# Side-chain swaps in an antibody Fv against a bacterial Group-specific protein

The target, Group-specific protein from Bacteria: MKTLLKEHREWLNERKALLKSMEVNKNIYSVEDILISFMEFYHNVCNWYNTYQLPIIEIFQIEGSFYQSLRHDSSALLELYRRLLDFISEYNFNEPIEYVAVIDKRRVLVEEFANGEIKILKEIS

The starting Fv, with VH and VL each numbered sequentially: VH: QVQLVQSGAEVKKPGASVKVSCKAFGYTFTNYGIHWVRQAPGQGLEWVGWISPKRGVTRYAQKFQGRVTMTRDTSISTAYMELSRLRSDDTAVYYCARLLLPSTYAFKSWGQGTMVTVSS VL: DIQMTQSPSSVSASVGDRVTIACQASQYIDIFLNWYQQRPGKAPQLLIYKQSLLISGVPSRFSGSGSGTDFTLTINSLQPEDFATYYCQQSQGKPFTFGGGTKLEIK

Folding the sequences together gives this model.
Amino acid sequence: MKTLLKEHREWLNERKALLKSMEVNKNIYSVEDILISFMEFYHNVCNWYNTYQLPIIEIFQIEGSFYQSLRHDSSALLELYRRLLDFISEYNFNEPIEYVAVIDKRRVLVEEFANGEIKILKEIS
Amino acid sequence: QVQLVQSGAEVKKPGASVKVSCKAFGYTFTNYGIHWVRQAPGQGLEWVGWISPKRGVTRYAQKFQGRVTMTRDTSISTAYMELSRLRSDDTAVYYCARLLLPSTYAFKSWGQGTMVTVSS
Amino acid sequence: DIQMTQSPSSVSASVGDRVTIACQASQYIDIFLNWYQQRPGKAPQLLIYKQSLLISGVPSRFSGSGSGTDFTLTINSLQPEDFATYYCQQSQGKPFTFGGGTKLEIK
Repeated sequence: MKTLLKEHREWLNERKALLKSMEVNKNIYSVEDILISFMEFYHNVCNWYNTYQLPIIEIFQIEGSFYQSLRHDSSALLELYRRLLDFISEYNFNEPIEYVAVIDKRRVLVEEFANGEIKILKEIS
Repeated sequence: QVQLVQSGAEVKKPGASVKVSCKAFGYTFTNYGIHWVRQAPGQGLEWVGWISPKRGVTRYAQKFQGRVTMTRDTSISTAYMELSRLRSDDTAVYYCARLLLPSTYAFKSWGQGTMVTVSS
Repeated sequence: DIQMTQSPSSVSASVGDRVTIACQASQYIDIFLNWYQQRPGKAPQLLIYKQSLLISGVPSRFSGSGSGTDFTLTINSLQPEDFATYYCQQSQGKPFTFGGGTKLEIK
């Protein structure tokens, strides 16, 4: 079973690889290519974190919203992208997170621990 | 044991400012936001705002926007709330509070409260 | 902002009674509702979070129910220490808002 944190970590690793490619190969990627990649990253993170009420979302949204003022500056966009990706990747999940999941067509409140364990706290009617 | 210890009572005149402190013990200060909630005498509870200690990012209830400033000093695990241009209806007990878990928005730990009295 | 309406504002009851306190949100909040107890001169104490989950150490005579917009706190077999003021609080979005409170008094 894929958990919220496992899916998130896998997706972030893919984004880290893509960002590193753009940082190394700056001459190949246009500012538009970088912007599109950043917008996909930004909106995906916002959607995940808002859906699950994750505590870093307000910080991430505020800092990330500056991308529009940087839309013509590849180096500045890459710097913002790297900073936000590192910030999200370093977010400490040592404490469990609680969220609503659907398991076998039933809404349940779960606790997910950093080690990937899931505890069902309650079924939601 | 999580503990939040607040600064002492304040008496102020209208137009002044007050700065209340909240020192945290028993947990990693930068892992949890500090929220501020006030209660006027004989009244209910009102959320003022919060600060993320790690980044210093804040959000305030619209009613307080422009008059409240929340800060922190991570080296001494202390959060601050400053309320400016005080008026008599700011008279209240001001609490700092911490969530049960970082993503569980229920206030489990509360400071003892700081009475702020605004009178001419 | 989400408005929280609590009823009744006060209730008189005797030890052993069953008491219910209602809380209504002005818009859908799913299960994101908490209940607090506050004794005079003290900070609020969290009793129940996410509609029905009891905080460790809270007696089982306390229970929460409801969802969406309508929520209830029930105290079965009221005890002397339960005479206090009770607040609901929505946690769906900032600003977090509280009900006006229900003062539970000894009859």

All structures and binding outcomes here were predicted from computed models of the complex, and none was measured.

## 1. VL S91N

The first design replaced VL S91, in CDR-L3, which only grazed target Q53. It ranked about level with the starting sequence, which remained the parent. The asparagine could not be placed reliably, so its contacts were unknown.

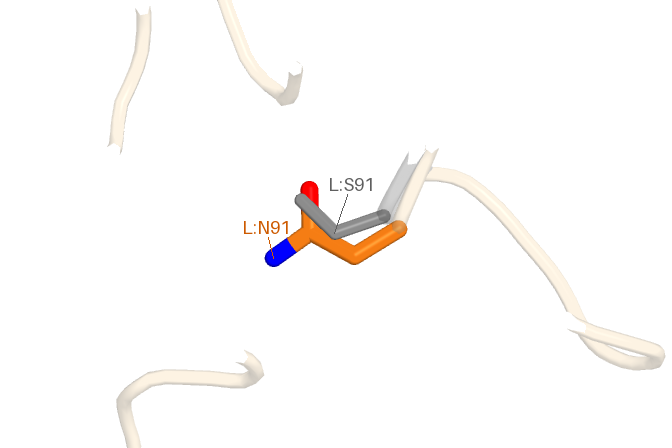
VL S91N, with the old side chain in gray and the new in orange; target residues, blue in close-ups, were too distant to be drawn here. In every panel, a dashed line is a polar contact in that particular model; some don't hold up in repeat predictions, and the text doesn't count them.

## 2. VL D30F

VL D30, in CDR-L1, formed a salt bridge with target R107. With phenylalanine there, the design was predicted to bind more weakly, and the swap was dropped. The model gave no dependable position for the ring, but an uncharged side chain cannot form a salt bridge, which probably explained the setback.

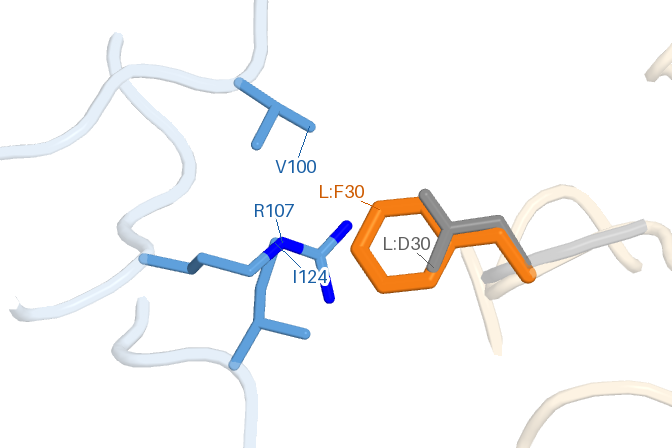
VL D30F, overlaid on the parent's pose, with target V100, R107 and I124.

## 3. VH S103N

In CDR-H3, asparagine replaced VH S103, which rested against target P55. This design came out ahead in the prediction and became the parent sequence.

VH N103 hydrogen-bonded to the backbone of target Y52 and E98 and packed against target L54 and I97. Elsewhere, VL K50 gained a salt bridge with target E98, while VH S52 lost its packing against target I59. An asparagine amide reaches farther than a serine hydroxyl and has separate donor and acceptor groups, which likely let it link two stretches of target backbone.

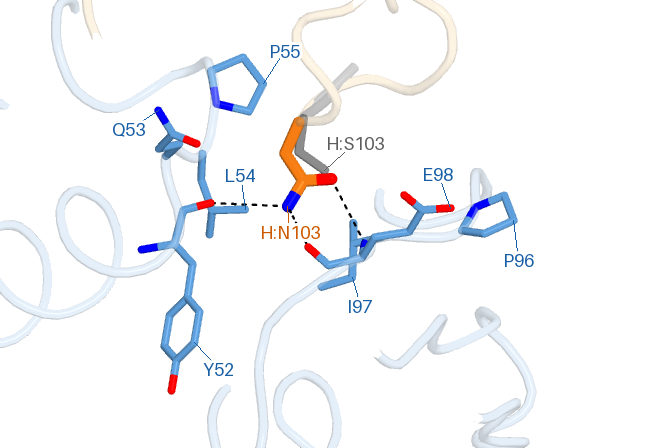
VH S103N among target Y52, L54, P55, I97 and E98.

## 4. VH R55Y

VH R55, in CDR-H2, lay against target I59 and F87 and formed a salt bridge with target E63. Swapping it for tyrosine left the ranking essentially unchanged, and arginine stayed. The tyrosine kept both nonpolar contacts without the salt bridge, suggesting that packing mattered more here than charge.

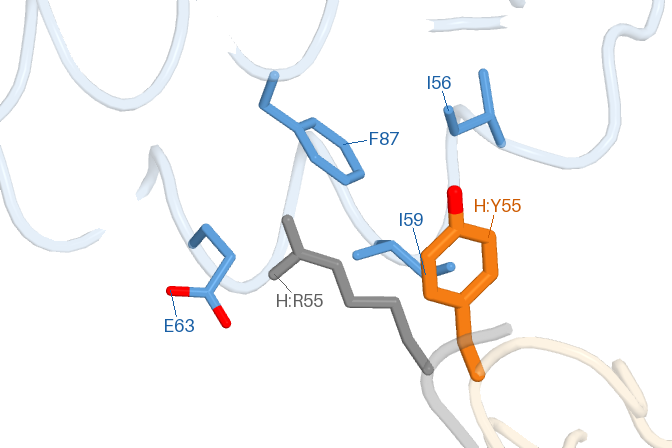
VH R55Y beside target I56, I59, E63 and F87.

## 5. VL L53W

Tryptophan took the place of VL L53, a CDR-L2 residue that touched target L121 and K122 in the parent sequence. The design ranked far worse and was set aside. No trustworthy arrangement emerged for the tryptophan. Its rigid double ring may have been too large for a space that suited leucine.

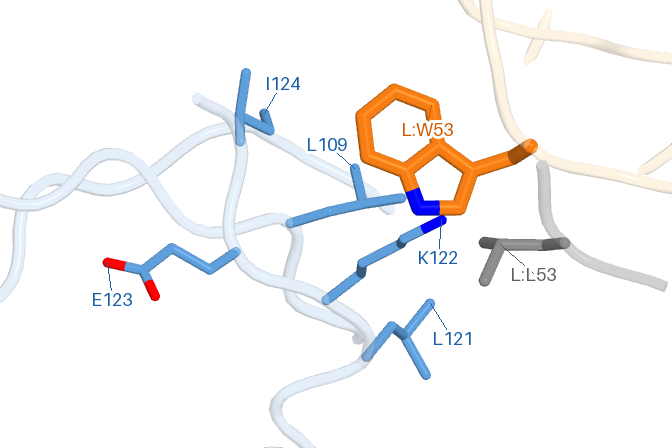
VL L53W near target L109, L121, K122, E123 and I124.

## 6. VL Y49F

The framework residue VL Y49 packed against target E98 and hydrogen-bonded to it. Phenylalanine removed only its hydroxyl. The design was predicted to bind much more weakly, so tyrosine was retained. Although the new ring's contacts were uncertain, so small a chemical change pointed to the lost hydrogen bond as the likely cause.

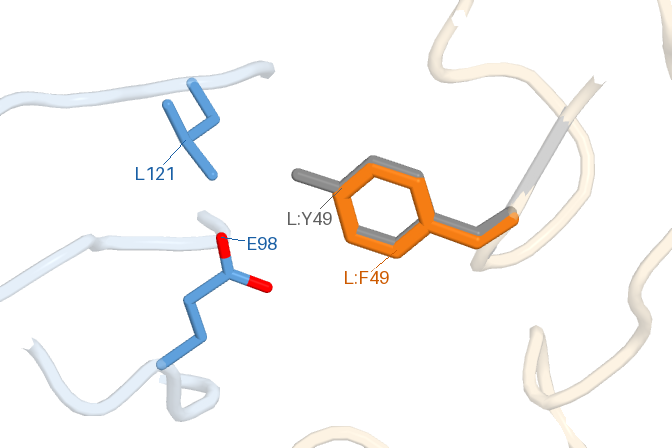
VL Y49F, superimposed on the parent's pose, with target E98 and L121.

## 7. VL D30T

This design put threonine at VL D30, the salt-bridge partner of target R107. It came out far behind the parent sequence in the prediction and was discarded. The threonine could not be positioned with confidence. Since a small polar residue and a large aromatic one had both lost ground here, the missing negative charge was the simplest explanation.

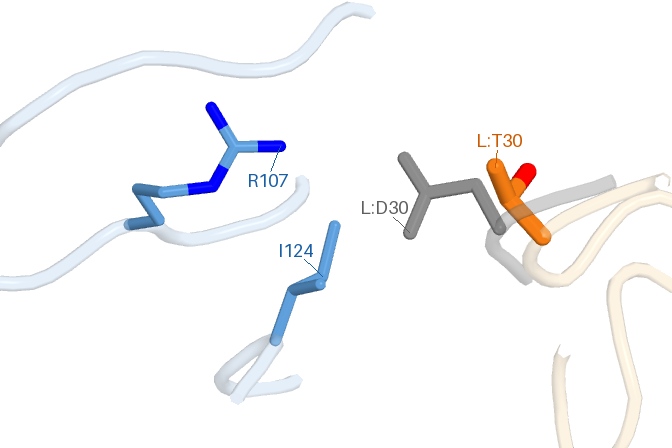
VL D30T with target R107 and I124.

## 8. VL F32H

VL F32, in CDR-L1, made only glancing contact with target Q53. A swap to histidine ranked about the same and was not kept. The histidine had no consistent target contact, and VL Y49 lost its packing against target E98. Neither change evidently cost much, perhaps because the original ring contributed little and VL Y49 still had its hydrogen bond.

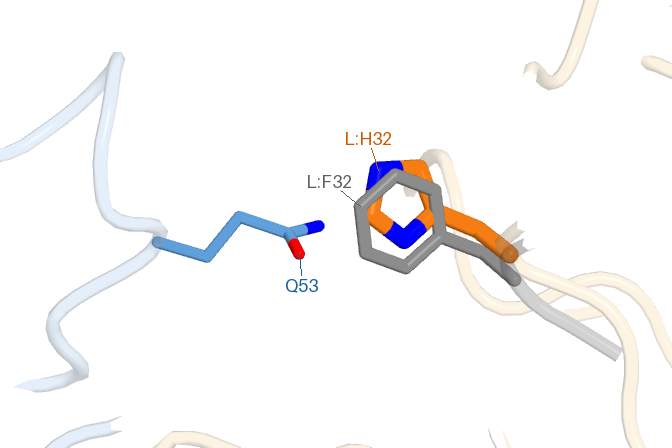
VL F32H near target Q53.

## 9. VH T104V

VH T104, in CDR-H3, hydrogen-bonded to target E98. Valine kept its branched shape but put a methyl group in place of the hydroxyl. The design was predicted to bind more tightly, making VH S103N + T104V the parent sequence.

The valine packed against target E98. That glutamate already had polar partners in VL Y49 and VL K50, so a nonpolar neighbor may have served it better than another hydroxyl, which must shed water to enter an interface.

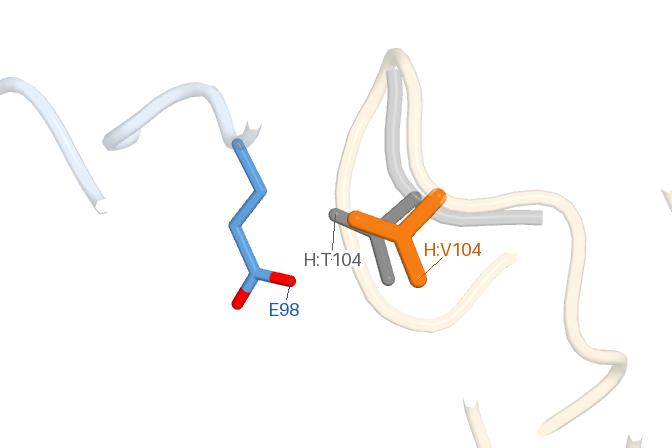
VH T104V against target E98.

## 10. VL F32Y

Tyrosine added a hydroxyl to VL F32, whose ring just brushed target Q53. The prediction showed no real change, and the parent sequence stood. The tyrosine lightly touched target Q53 and V100, probably too little to matter. Elsewhere, VH R55 came close to the similarly charged target R83, though any effect of this could not be separated out.

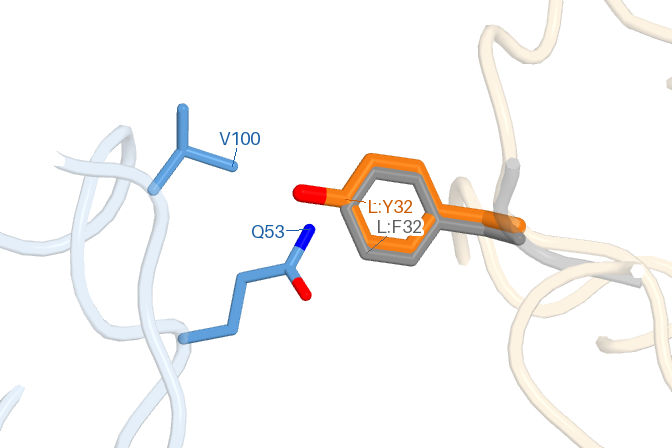
VL F32Y with target Q53 and V100.

## 11. VH R55K

Lysine replaced VH R55, which packed against target I59 and F87 and paired with target E63. The design came out roughly even with the parent sequence and was not adopted. Despite its positive charge, lysine lost the salt bridge, but it preserved the packing. Arginine, tyrosine and lysine thus ranked alike, plausibly because each could cover the same hydrophobic patch.

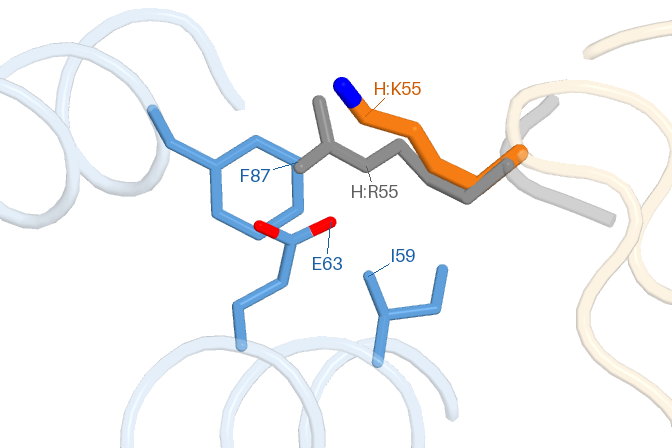
VH R55K beside target I59, E63 and F87.

## 12. VH R59S

VH R59, in CDR-H2, formed a salt bridge with target E58. Shortening it to serine made little difference to the ranking, and the parent sequence kept arginine. The serine made no lasting contact with the target. The bridge may have been dispensable because VL K94 also paired with target E58.

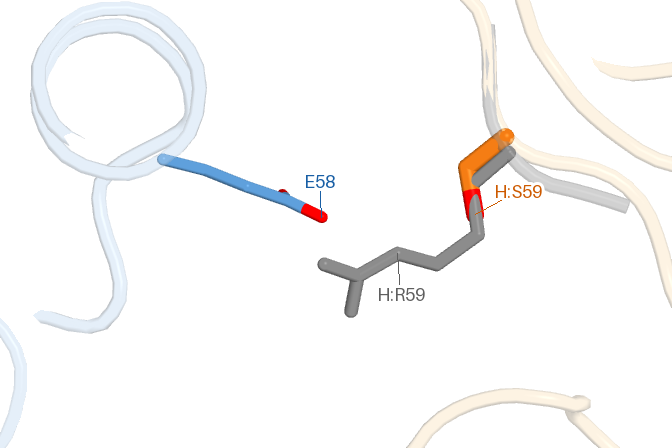
VH R59S near target E58.

## 13. VH S52I

Isoleucine was swapped in for VH S52, a CDR-H2 residue that by now only skimmed target I59. The design ranked better, and the swap joined the parent sequence.

VH I52 packed against both E58 and I59 on a target helix. The larger, branched hydrocarbon probably filled space that serine had left open, covering nonpolar surface on the target isoleucine and the stem of the glutamate.

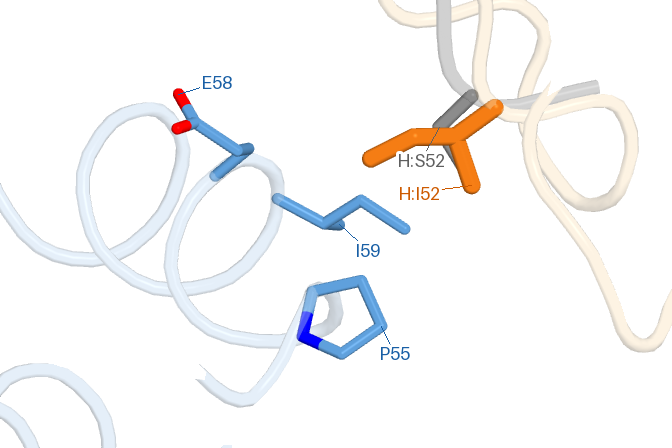
VH S52I with target P55, E58 and I59.

## 14. VL F32Y

Tyrosine was tried again at VL F32, which still scarcely reached target Q53 in the updated parent sequence. The design ranked neither clearly better nor worse, so phenylalanine stayed. As before, the tyrosine made only faint contact with target Q53 and V100, consistent with a position at the margin of the interface.

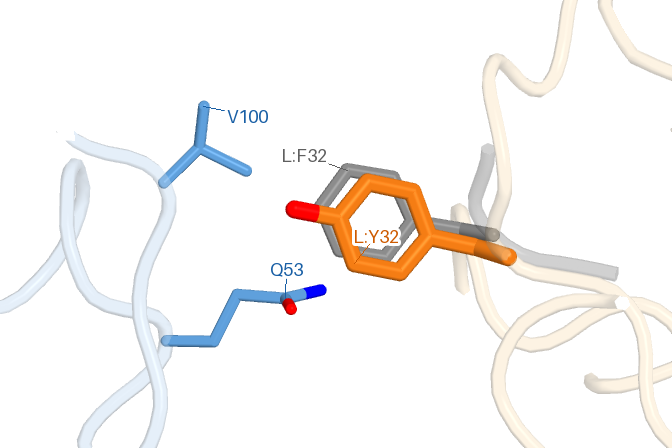
VL F32Y in the parent carrying VH I52, with target Q53 and V100.

## The best design and what the target favored

The best design carried VH S52I + S103N + T104V. It was predicted to bind far more tightly than the start, and its interface was modeled with moderate confidence.

Its sequence: VH: QVQLVQSGAEVKKPGASVKVSCKAFGYTFTNYGIHWVRQAPGQGLEWVGWIIPKRGVTRYAQKFQGRVTMTRDTSISTAYMELSRLRSDDTAVYYCARLLLPNVYAFKSWGQGTMVTVSS VL: DIQMTQSPSSVSASVGDRVTIACQASQYIDIFLNWYQQRPGKAPQLLIYKQSLLISGVPSRFSGSGSGTDFTLTINSLQPEDFATYYCQQSQGKPFTFGGGTKLEIK

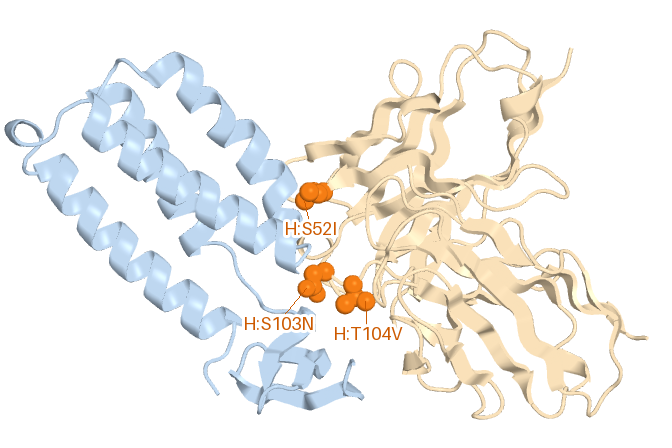
The whole final complex, with the target in pale blue, the Fv in pale orange and the side chains that differ from the start as orange spheres.

In VH, the predictions favored an asparagine at 103 to reach the backbone of target Y52 and E98, a small hydrophobe at 104 against target E98, and a branched hydrophobe at 52 against target E58 and I59. VH 55 accepted each of the long or aromatic side chains tried against target I59 and F87, while the charges at VH 55 and VH 59 each appeared optional.

In VL, they favored keeping the hydroxyl of Y49 for target E98, the negative charge of D30 for target R107, and a leucine-sized residue at 53 beside target L121 and K122. The swaps at VL 32 and VL 91 offered no predicted gain. The changes to avoid, according to the predictions, were neutralizing VL D30, removing the hydroxyl of VL Y49 and putting a bulky ring at VL 53.